A binder for FbpA, a Fur-regulated basic protein from Bacillaceae, has to cover small hydrophobic patches that lie among charged and polar side chains on the target's helices. Burying the nonpolar surface is favorable, but any polar group that loses its water in the process needs a new partner.

Target sequence: MNLQATKLSLAVEQRKDYLKNELLRYGYFKTPDNRQLYELTLSELEQIHINVKAQFGKEMSKDESA

Starting binder, a helical miniprotein of 79 residues: SPSVPEIISEAGIKYLEIYLKVEAGGISVEEAEKMLDDVYKDLIKKLKEEDEDEEDIKIITSLYDDLRKDLKKEFKKLQ

Computed backbone of the complex, before any changes:
Amino acid sequence: MNLQATKLSLAVEQRKDYLKNELLRYGYFKTPDNRQLYELTLSELEQIHINVKAQFGKEMSKDESA
Amino acid sequence: SPSVPEIISEAGIKYLEIYLKVEAGGISVEEAEKMLDDVYKDLIKKLKEEDEDEEDIKIITSLYDDLRKDLKKEFKKLQ
Repeated sequence: MNLQATKLSLAVEQRKDYLKNELLRYGYFKTPDNRQLYELTLSELEQIHINVKAQFGKEMSKDESA
Repeated sequence: SPSVPEIISEAGIKYLEIYLKVEAGGISVEEAEKMLDDVYKDLIKKLKEEDEDEEDIKIITSLYDDLRKDLKKEFKKLQ
């Protein structure tokens, strides 16, 4: 079944693009199993984005040397 | 009323916010699980109100249902 451009599918792609750009800004370029971000589903991108934002928050709250 | 892109973005942002609150110790896991359930139900309601195709709604909500379940598993690791 071909995925056609619908209002919903365009919204999904817009969200995916936002998440991919966010991940690139945090230095996340591909998955540990060597998949590119464009290969990922919305669900995978959302989960990764949550994990990266959480990890980045921890890094920012620590002392510079610790 | 919010557009479909805004509806989807809102769900993702709320999931993130809930996860961060649990990680910071700002809410209990039990409260966070209820909040995730509410976000998920609200996503479905809003997409149906936008008169979207039911098959497409099912596909999208399935993705956030899977994410909701995965986040609940992650909460147990944070305890």

All structures and changes in binding described here are computed predictions, not measurements.

At the start, the binder's first helix runs from the target's Leu8 and Ala11 to its Ile50, Ala54 and Lys58. The third helix lies against target Leu8 and Val12 and the stretch from Leu42 to Ile50. Each candidate is made from the incumbent, the best design so far, and compared with it.

## Candidate 1: Ser9Trp and Leu67Tyr

Binder Ser9, in the first helix, only grazes target Arg15, while Leu67, in the third, rests against target Glu46 and Gln47. With both made aromatic, the candidate ranks worse and is set aside. It has no reliably predicted pose. Crowding is a plausible cause, but either mutation could be responsible.

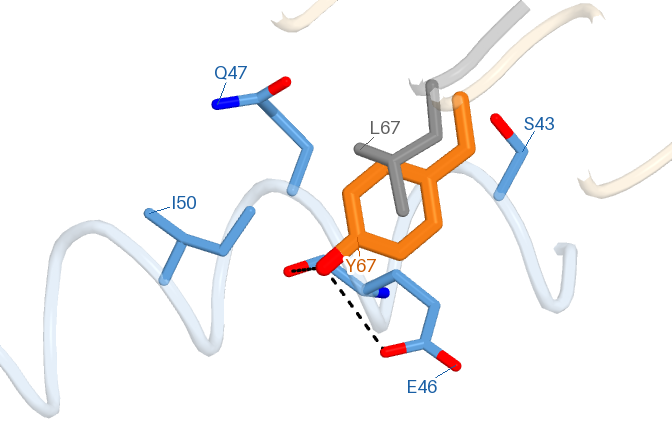
Leu67Tyr, with the old side chain in gray, the new one in orange, and target Ser43, Glu46, Gln47 and Ile50 in blue. Only one of the repeated predictions is pictured each time, with dashes for its possible hydrogen bonds; the text goes by what most predictions agree on, which may be fewer bonds.

## Candidate 2: Leu63Glu

In the binder's third helix, Leu63 lies against target Ser43 and hydrogen bonds to it through its own backbone. The glutamate variant is predicted to bind far better and becomes the incumbent.

Glu63 packs against target Leu42 as well as Ser43, and it makes a hydrogen bond to the Ser43 backbone. These residues begin a target helix, where backbone NH groups lack their usual partners. A carboxylate suits such a spot in both charge and hydrogen bonding, so it probably caps the helix, which a leucine side chain cannot do.

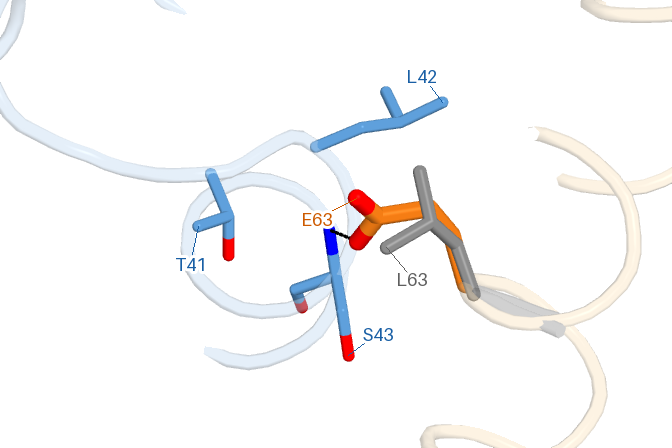
Leu63Glu beside target Thr41, Leu42 and Ser43.

## Candidate 3: Leu16Met and Glu63Gln

Binder Leu16, in the first helix, contacts target Ile50 and Lys53, and Glu63 holds the backbone of target Ser43. Together these mutations are predicted to destabilize the complex greatly, leaving no dependable pose. Glutamine has nearly the shape of glutamate but no charge, so a weaker cap is a reasonable guess, although the more flexible methionine may share the blame.

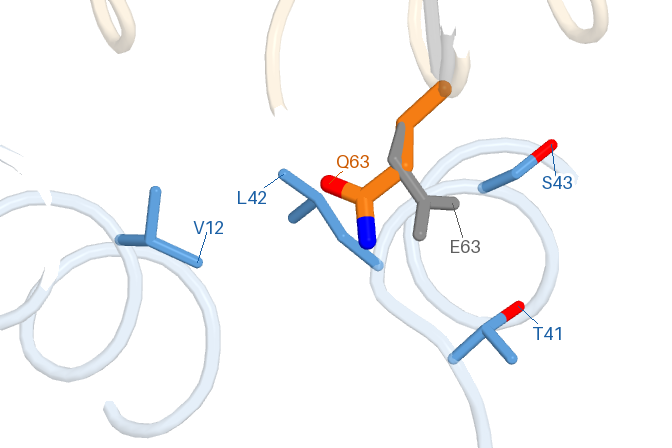
Glu63Gln superimposed on the incumbent's pose, with target Val12, Thr41, Leu42 and Ser43.

## Candidate 4: Pro5Ser and Ile8Leu

Near the start of the binder's first helix, Pro5 sits on target Ala11 and Gln14, and Ile8 on target Leu8 and Arg15. The double mutant ranks far worse, and its placement is uncertain. Serine gives up the nonpolar ring, and leucine moves a side-chain branch. Either could spoil a close fit.

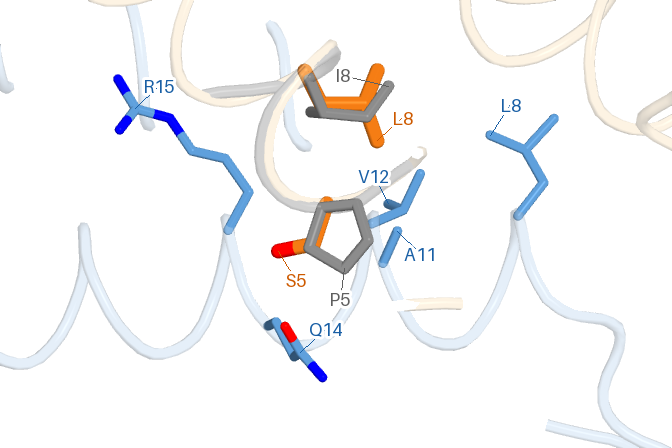
Pro5Ser and Ile8Leu overlaid on the incumbent's pose, with target Leu8, Ala11, Val12, Gln14 and Arg15.

## Candidate 5: Tyr15Ala

Binder Tyr15, in the first helix, makes only glancing contact with target Ile50. Trimming it to alanine gives a design predicted to bind far worse, with no trustworthy pose. So slight a contact does not explain the loss. The ring may instead brace the binder's own helices.

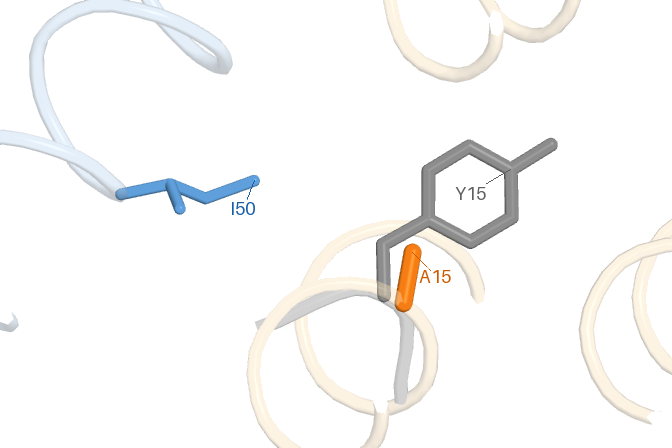
Tyr15Ala placed on the incumbent's pose, near target Ile50.

## Candidate 6: Tyr15Glu

The same binder tyrosine, at the edge of target Ile50, now becomes glutamate. This candidate also ranks far worse and cannot be placed reliably. Neither a small side chain nor a longer, charged one substitutes for tyrosine, which suggests that the position needs aromatic or hydrophobic bulk.

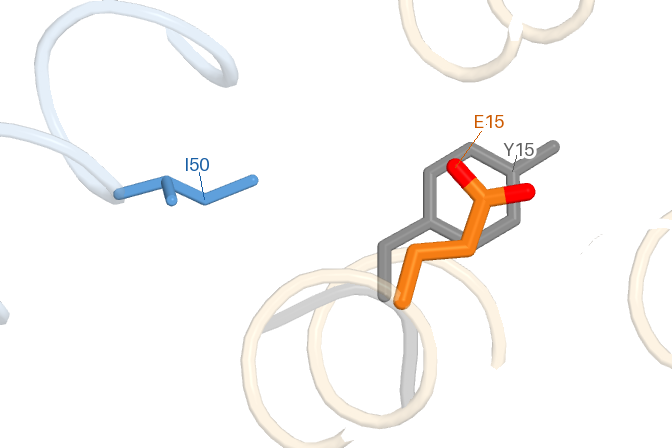
Tyr15Glu overlaid on the incumbent's pose, with target Ile50.

## Candidate 7: Pro5Arg

Binder Pro5, which lies against target Ala11 and Gln14, is mutated alone. Arginine is predicted to destabilize the complex severely, and no clear pose emerges. Both replacements tried here are polar and less rigid than proline, so the compact ring probably matters, either for covering target Ala11 or for starting the binder's helix.

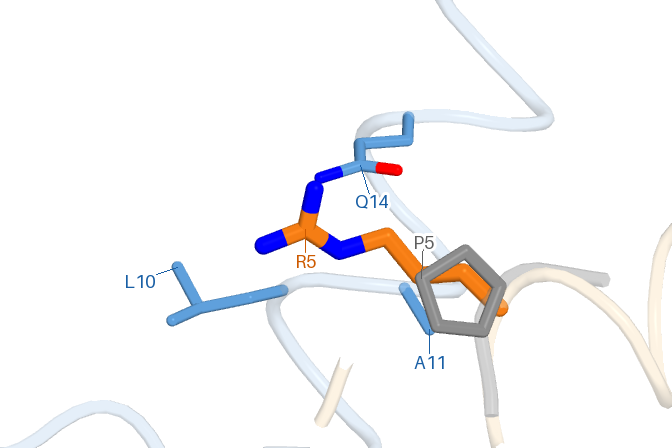
Pro5Arg superimposed on the incumbent's pose, with target Leu10, Ala11 and Gln14.

## Candidate 8: Ser9Glu

In the incumbent, binder Ser9 rests against target Arg15. With glutamate there, the design ranks far worse. A salt bridge might seem likely, but the pose is too uncertain to show one or to explain the loss. As tryptophan also appears in a poorer candidate, the position may have little room. A nearby opposite charge does not guarantee a useful pair.

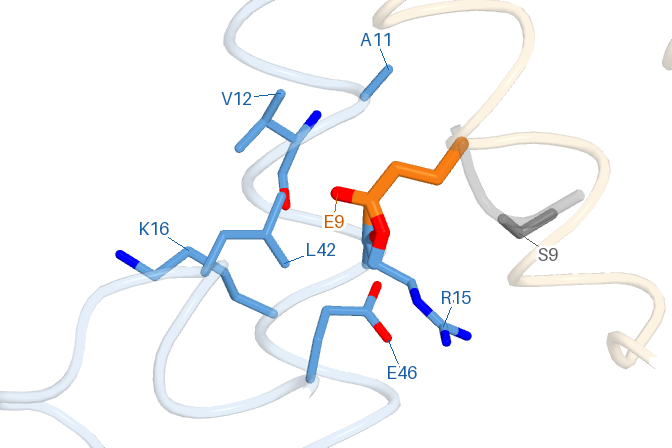
Ser9Glu with target Ala11, Val12, Arg15, Lys16, Leu42 and Glu46.

## Candidate 9: Glu23Asp and Asp70Asn

Binder Glu23, late in the first helix, forms a salt bridge with target Lys58, and Asp70, in the third, brushes target Gln47. The pair of mutations is predicted to stabilize the complex, and both join Glu63 in the new incumbent.

Asp23 keeps the salt bridge, Asn70 remains marginal, and binder Ile8 gains contact with target Val12. A shorter acid may cost less to hold in place, or removing a charge may help a helix that faces target Glu46. Neither mutation is tested alone, so the credit cannot be assigned.

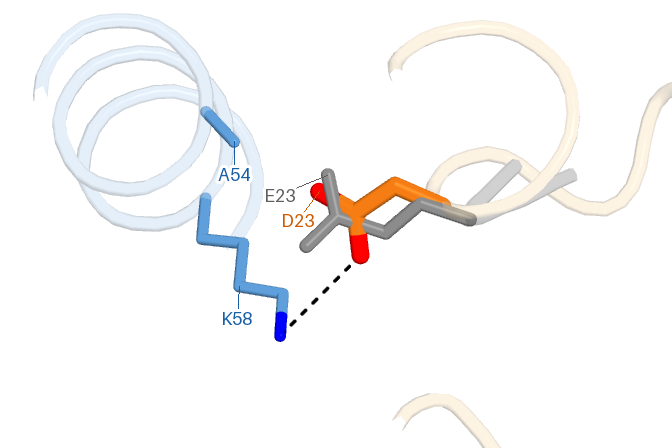
Glu23Asp beside target Ala54 and Lys58.

## Candidate 10: Leu20Met and Leu71Phe

Two binder leucines change: Leu20 in the first helix, on target Ala54, and Leu71 in the third, on target Ile50. The result is predicted to bind far worse. Both new residues keep those partners, but the hydrogen bond from the Glu63 backbone to target Ser43 disappears. The longer or bulkier side chains may shift the binder enough to disturb that distant contact.

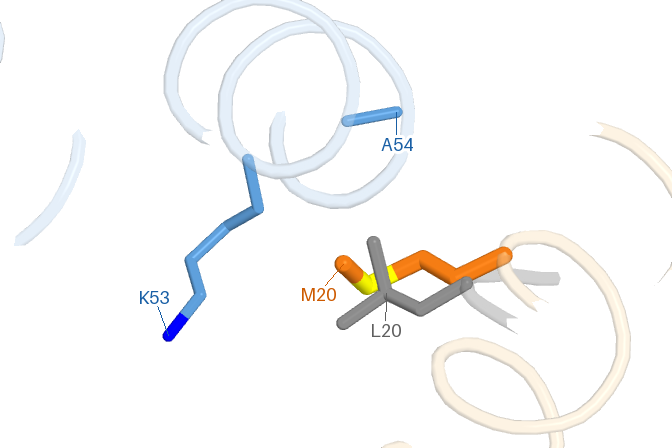
Leu20Met with target Lys53 and Ala54.

## Candidate 11: Leu16Phe

Binder Leu16 covers target Ile50 and Lys53. With phenylalanine the design ranks about the same, so leucine stays. The ring keeps both contacts and reaches target Ala54, while binder Ser9 settles against target Arg15. There seems to be room for a larger hydrophobic group here, though extra contact brings no predicted benefit.

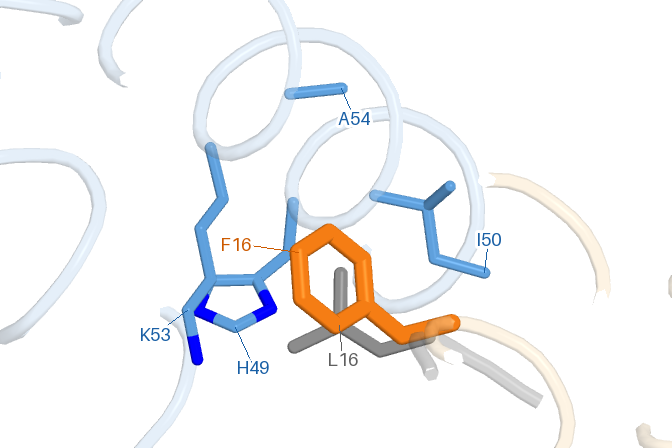
Leu16Phe among target His49, Ile50, Lys53 and Ala54.

## Candidate 12: Ser9Thr and Asp23Phe

Binder Ser9 lightly touches target Arg15, and Asp23 pairs with target Lys58. Predicted binding is essentially unchanged by these mutations, and neither is kept. Thr9 stays peripheral, while Phe23 trades the salt bridge for packing against target Ala54 and Lys58. Lysine offers a hydrocarbon chain as well as a charge, so nonpolar contact may make up for the lost ion pair.

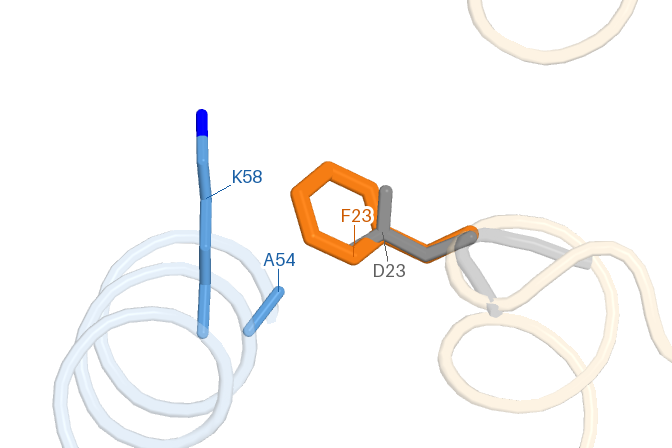
Asp23Phe next to target Ala54 and Lys58.

## Candidate 13: Leu47Tyr and Tyr64Phe

Leu47, in the binder's second helix, contacts target Leu8. Tyr64, in the third, lies on target Leu42 and Glu46 and hydrogen bonds to the latter. This candidate ranks far worse.

Tyr47 still meets target Leu8, but Phe64, lacking the hydroxyl, retains only Leu42. Other contacts rearrange: binder Glu52 leaves target Leu8, Ile60 leaves target Val12, and Asp56 picks up target Thr6 and Leu8. Glu63 exchanges its backbone hydrogen bond to target Ser43 for one from its side chain. Depriving Glu46 of its partner is a likely cost, though added bulk at binder position 47 could also drive the shift.

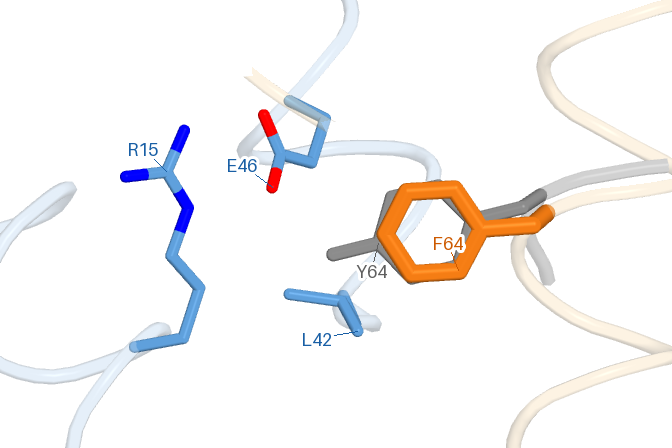
Tyr64Phe with target Arg15, Leu42 and Glu46.

## Candidate 14: Glu74Gln

Binder Glu74, late in the third helix, skims target Gln47 and Asn51. The glutamine variant ranks roughly level with the incumbent and is not adopted. Gln74 does hydrogen bond to Gln47, but at the rim of an interface such a bond probably just replaces one to water.

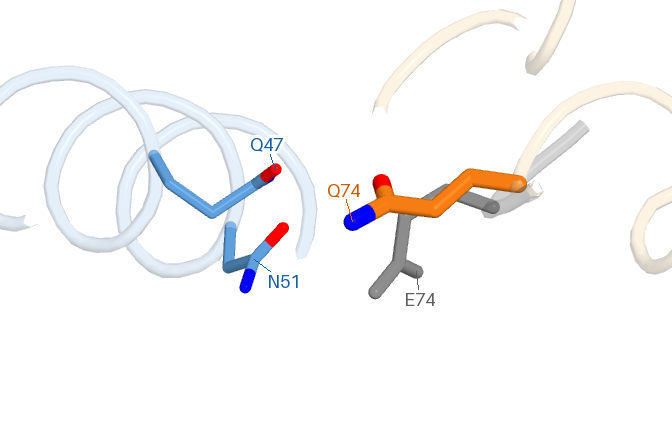
Glu74Gln near target Gln47 and Asn51.

## Candidate 15: Glu63Lys

This mutation reverses the charge of binder Glu63, which contacts target Leu42 and hydrogen bonds with Ser43. Lysine is predicted to destabilize the complex greatly, and the binder has no reliable placement. Its ammonium group cannot accept a hydrogen bond from a backbone NH. Taken with the leucine and glutamine variants, this supports a preference for a carboxylate at the start of the target helix.

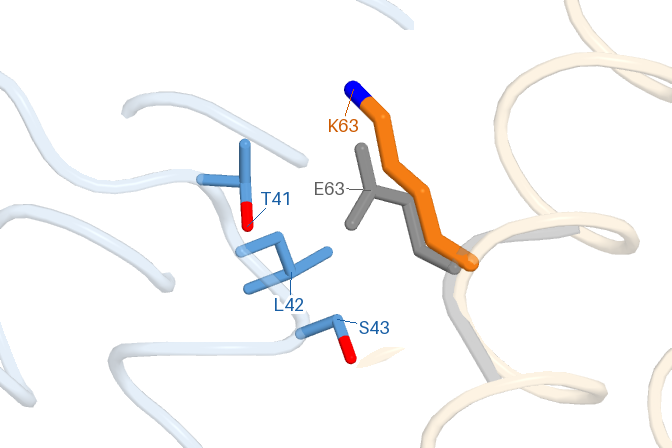
Glu63Lys overlaid on the incumbent's pose, with target Thr41, Leu42 and Ser43.

## Candidate 16: Leu20Ile

Binder Leu20, resting on target Ala54, becomes its isomer isoleucine. The candidate is predicted to bind about equally well, and the incumbent stands. Ile20 hardly reaches Ala54, while binder Ser9 moves against target Arg15. Close packing at position 20 therefore appears dispensable.

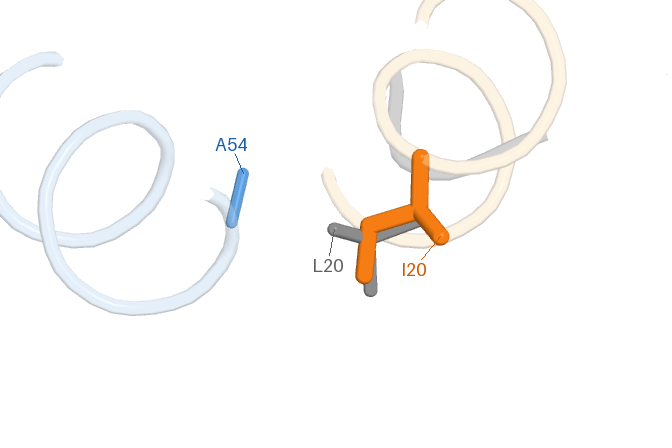
Leu20Ile beside target Ala54.

## The resulting design

The overall best is candidate 9, which carries Leu63Glu, Glu23Asp and Asp70Asn. It ranks far better than the starting design, and its interface is predicted with confidence.

Its sequence: SPSVPEIISEAGIKYLEIYLKVDAGGISVEEAEKMLDDVYKDLIKKLKEEDEDEEDIKIITSEYDDLRKNLKKEFKKLQ

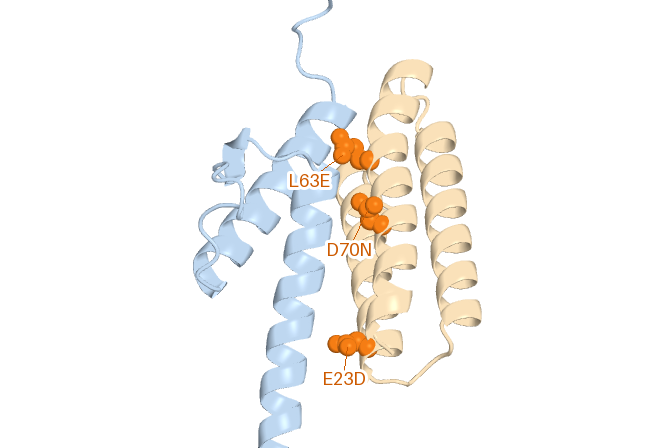
The whole final complex, with the target in pale blue, the binder in pale orange, and the Leu63Glu, Glu23Asp and Asp70Asn side chains as orange spheres.

## What the target wants

Above all, the predictions favor glutamate at binder position 63, meeting the backbone of target Ser43. Beside it, Tyr64 supplies a hydroxyl to target Glu46, although its contribution is never isolated.

Hydrophobic contacts flank this polar center. On one side, binder Val4, Pro5, Ile8, Leu47 and Ile60 cover target Leu8, Ala11 and Val12. On the other, binder Leu16, Tyr19, Leu20, Leu67 and Leu71 surround target Ile50 and Ala54, with Tyr19 also hydrogen bonding to target Asn51. Proline at binder position 5 and tyrosine at 15 are strongly preferred to the replacements tried, and Asp23, facing target Lys58, is favored in combination with Asn70.

The predictions tolerate binder Phe16, Ile20, Gln74, or Thr9 with Phe23, without rewarding them. They disfavor losing the carboxylate at 63, removing the ring at 5 or 15, and placing glutamate at 9. Aromatic replacements for binder leucines 47, 67 and 71 also call for caution, though each is seen only alongside a second mutation.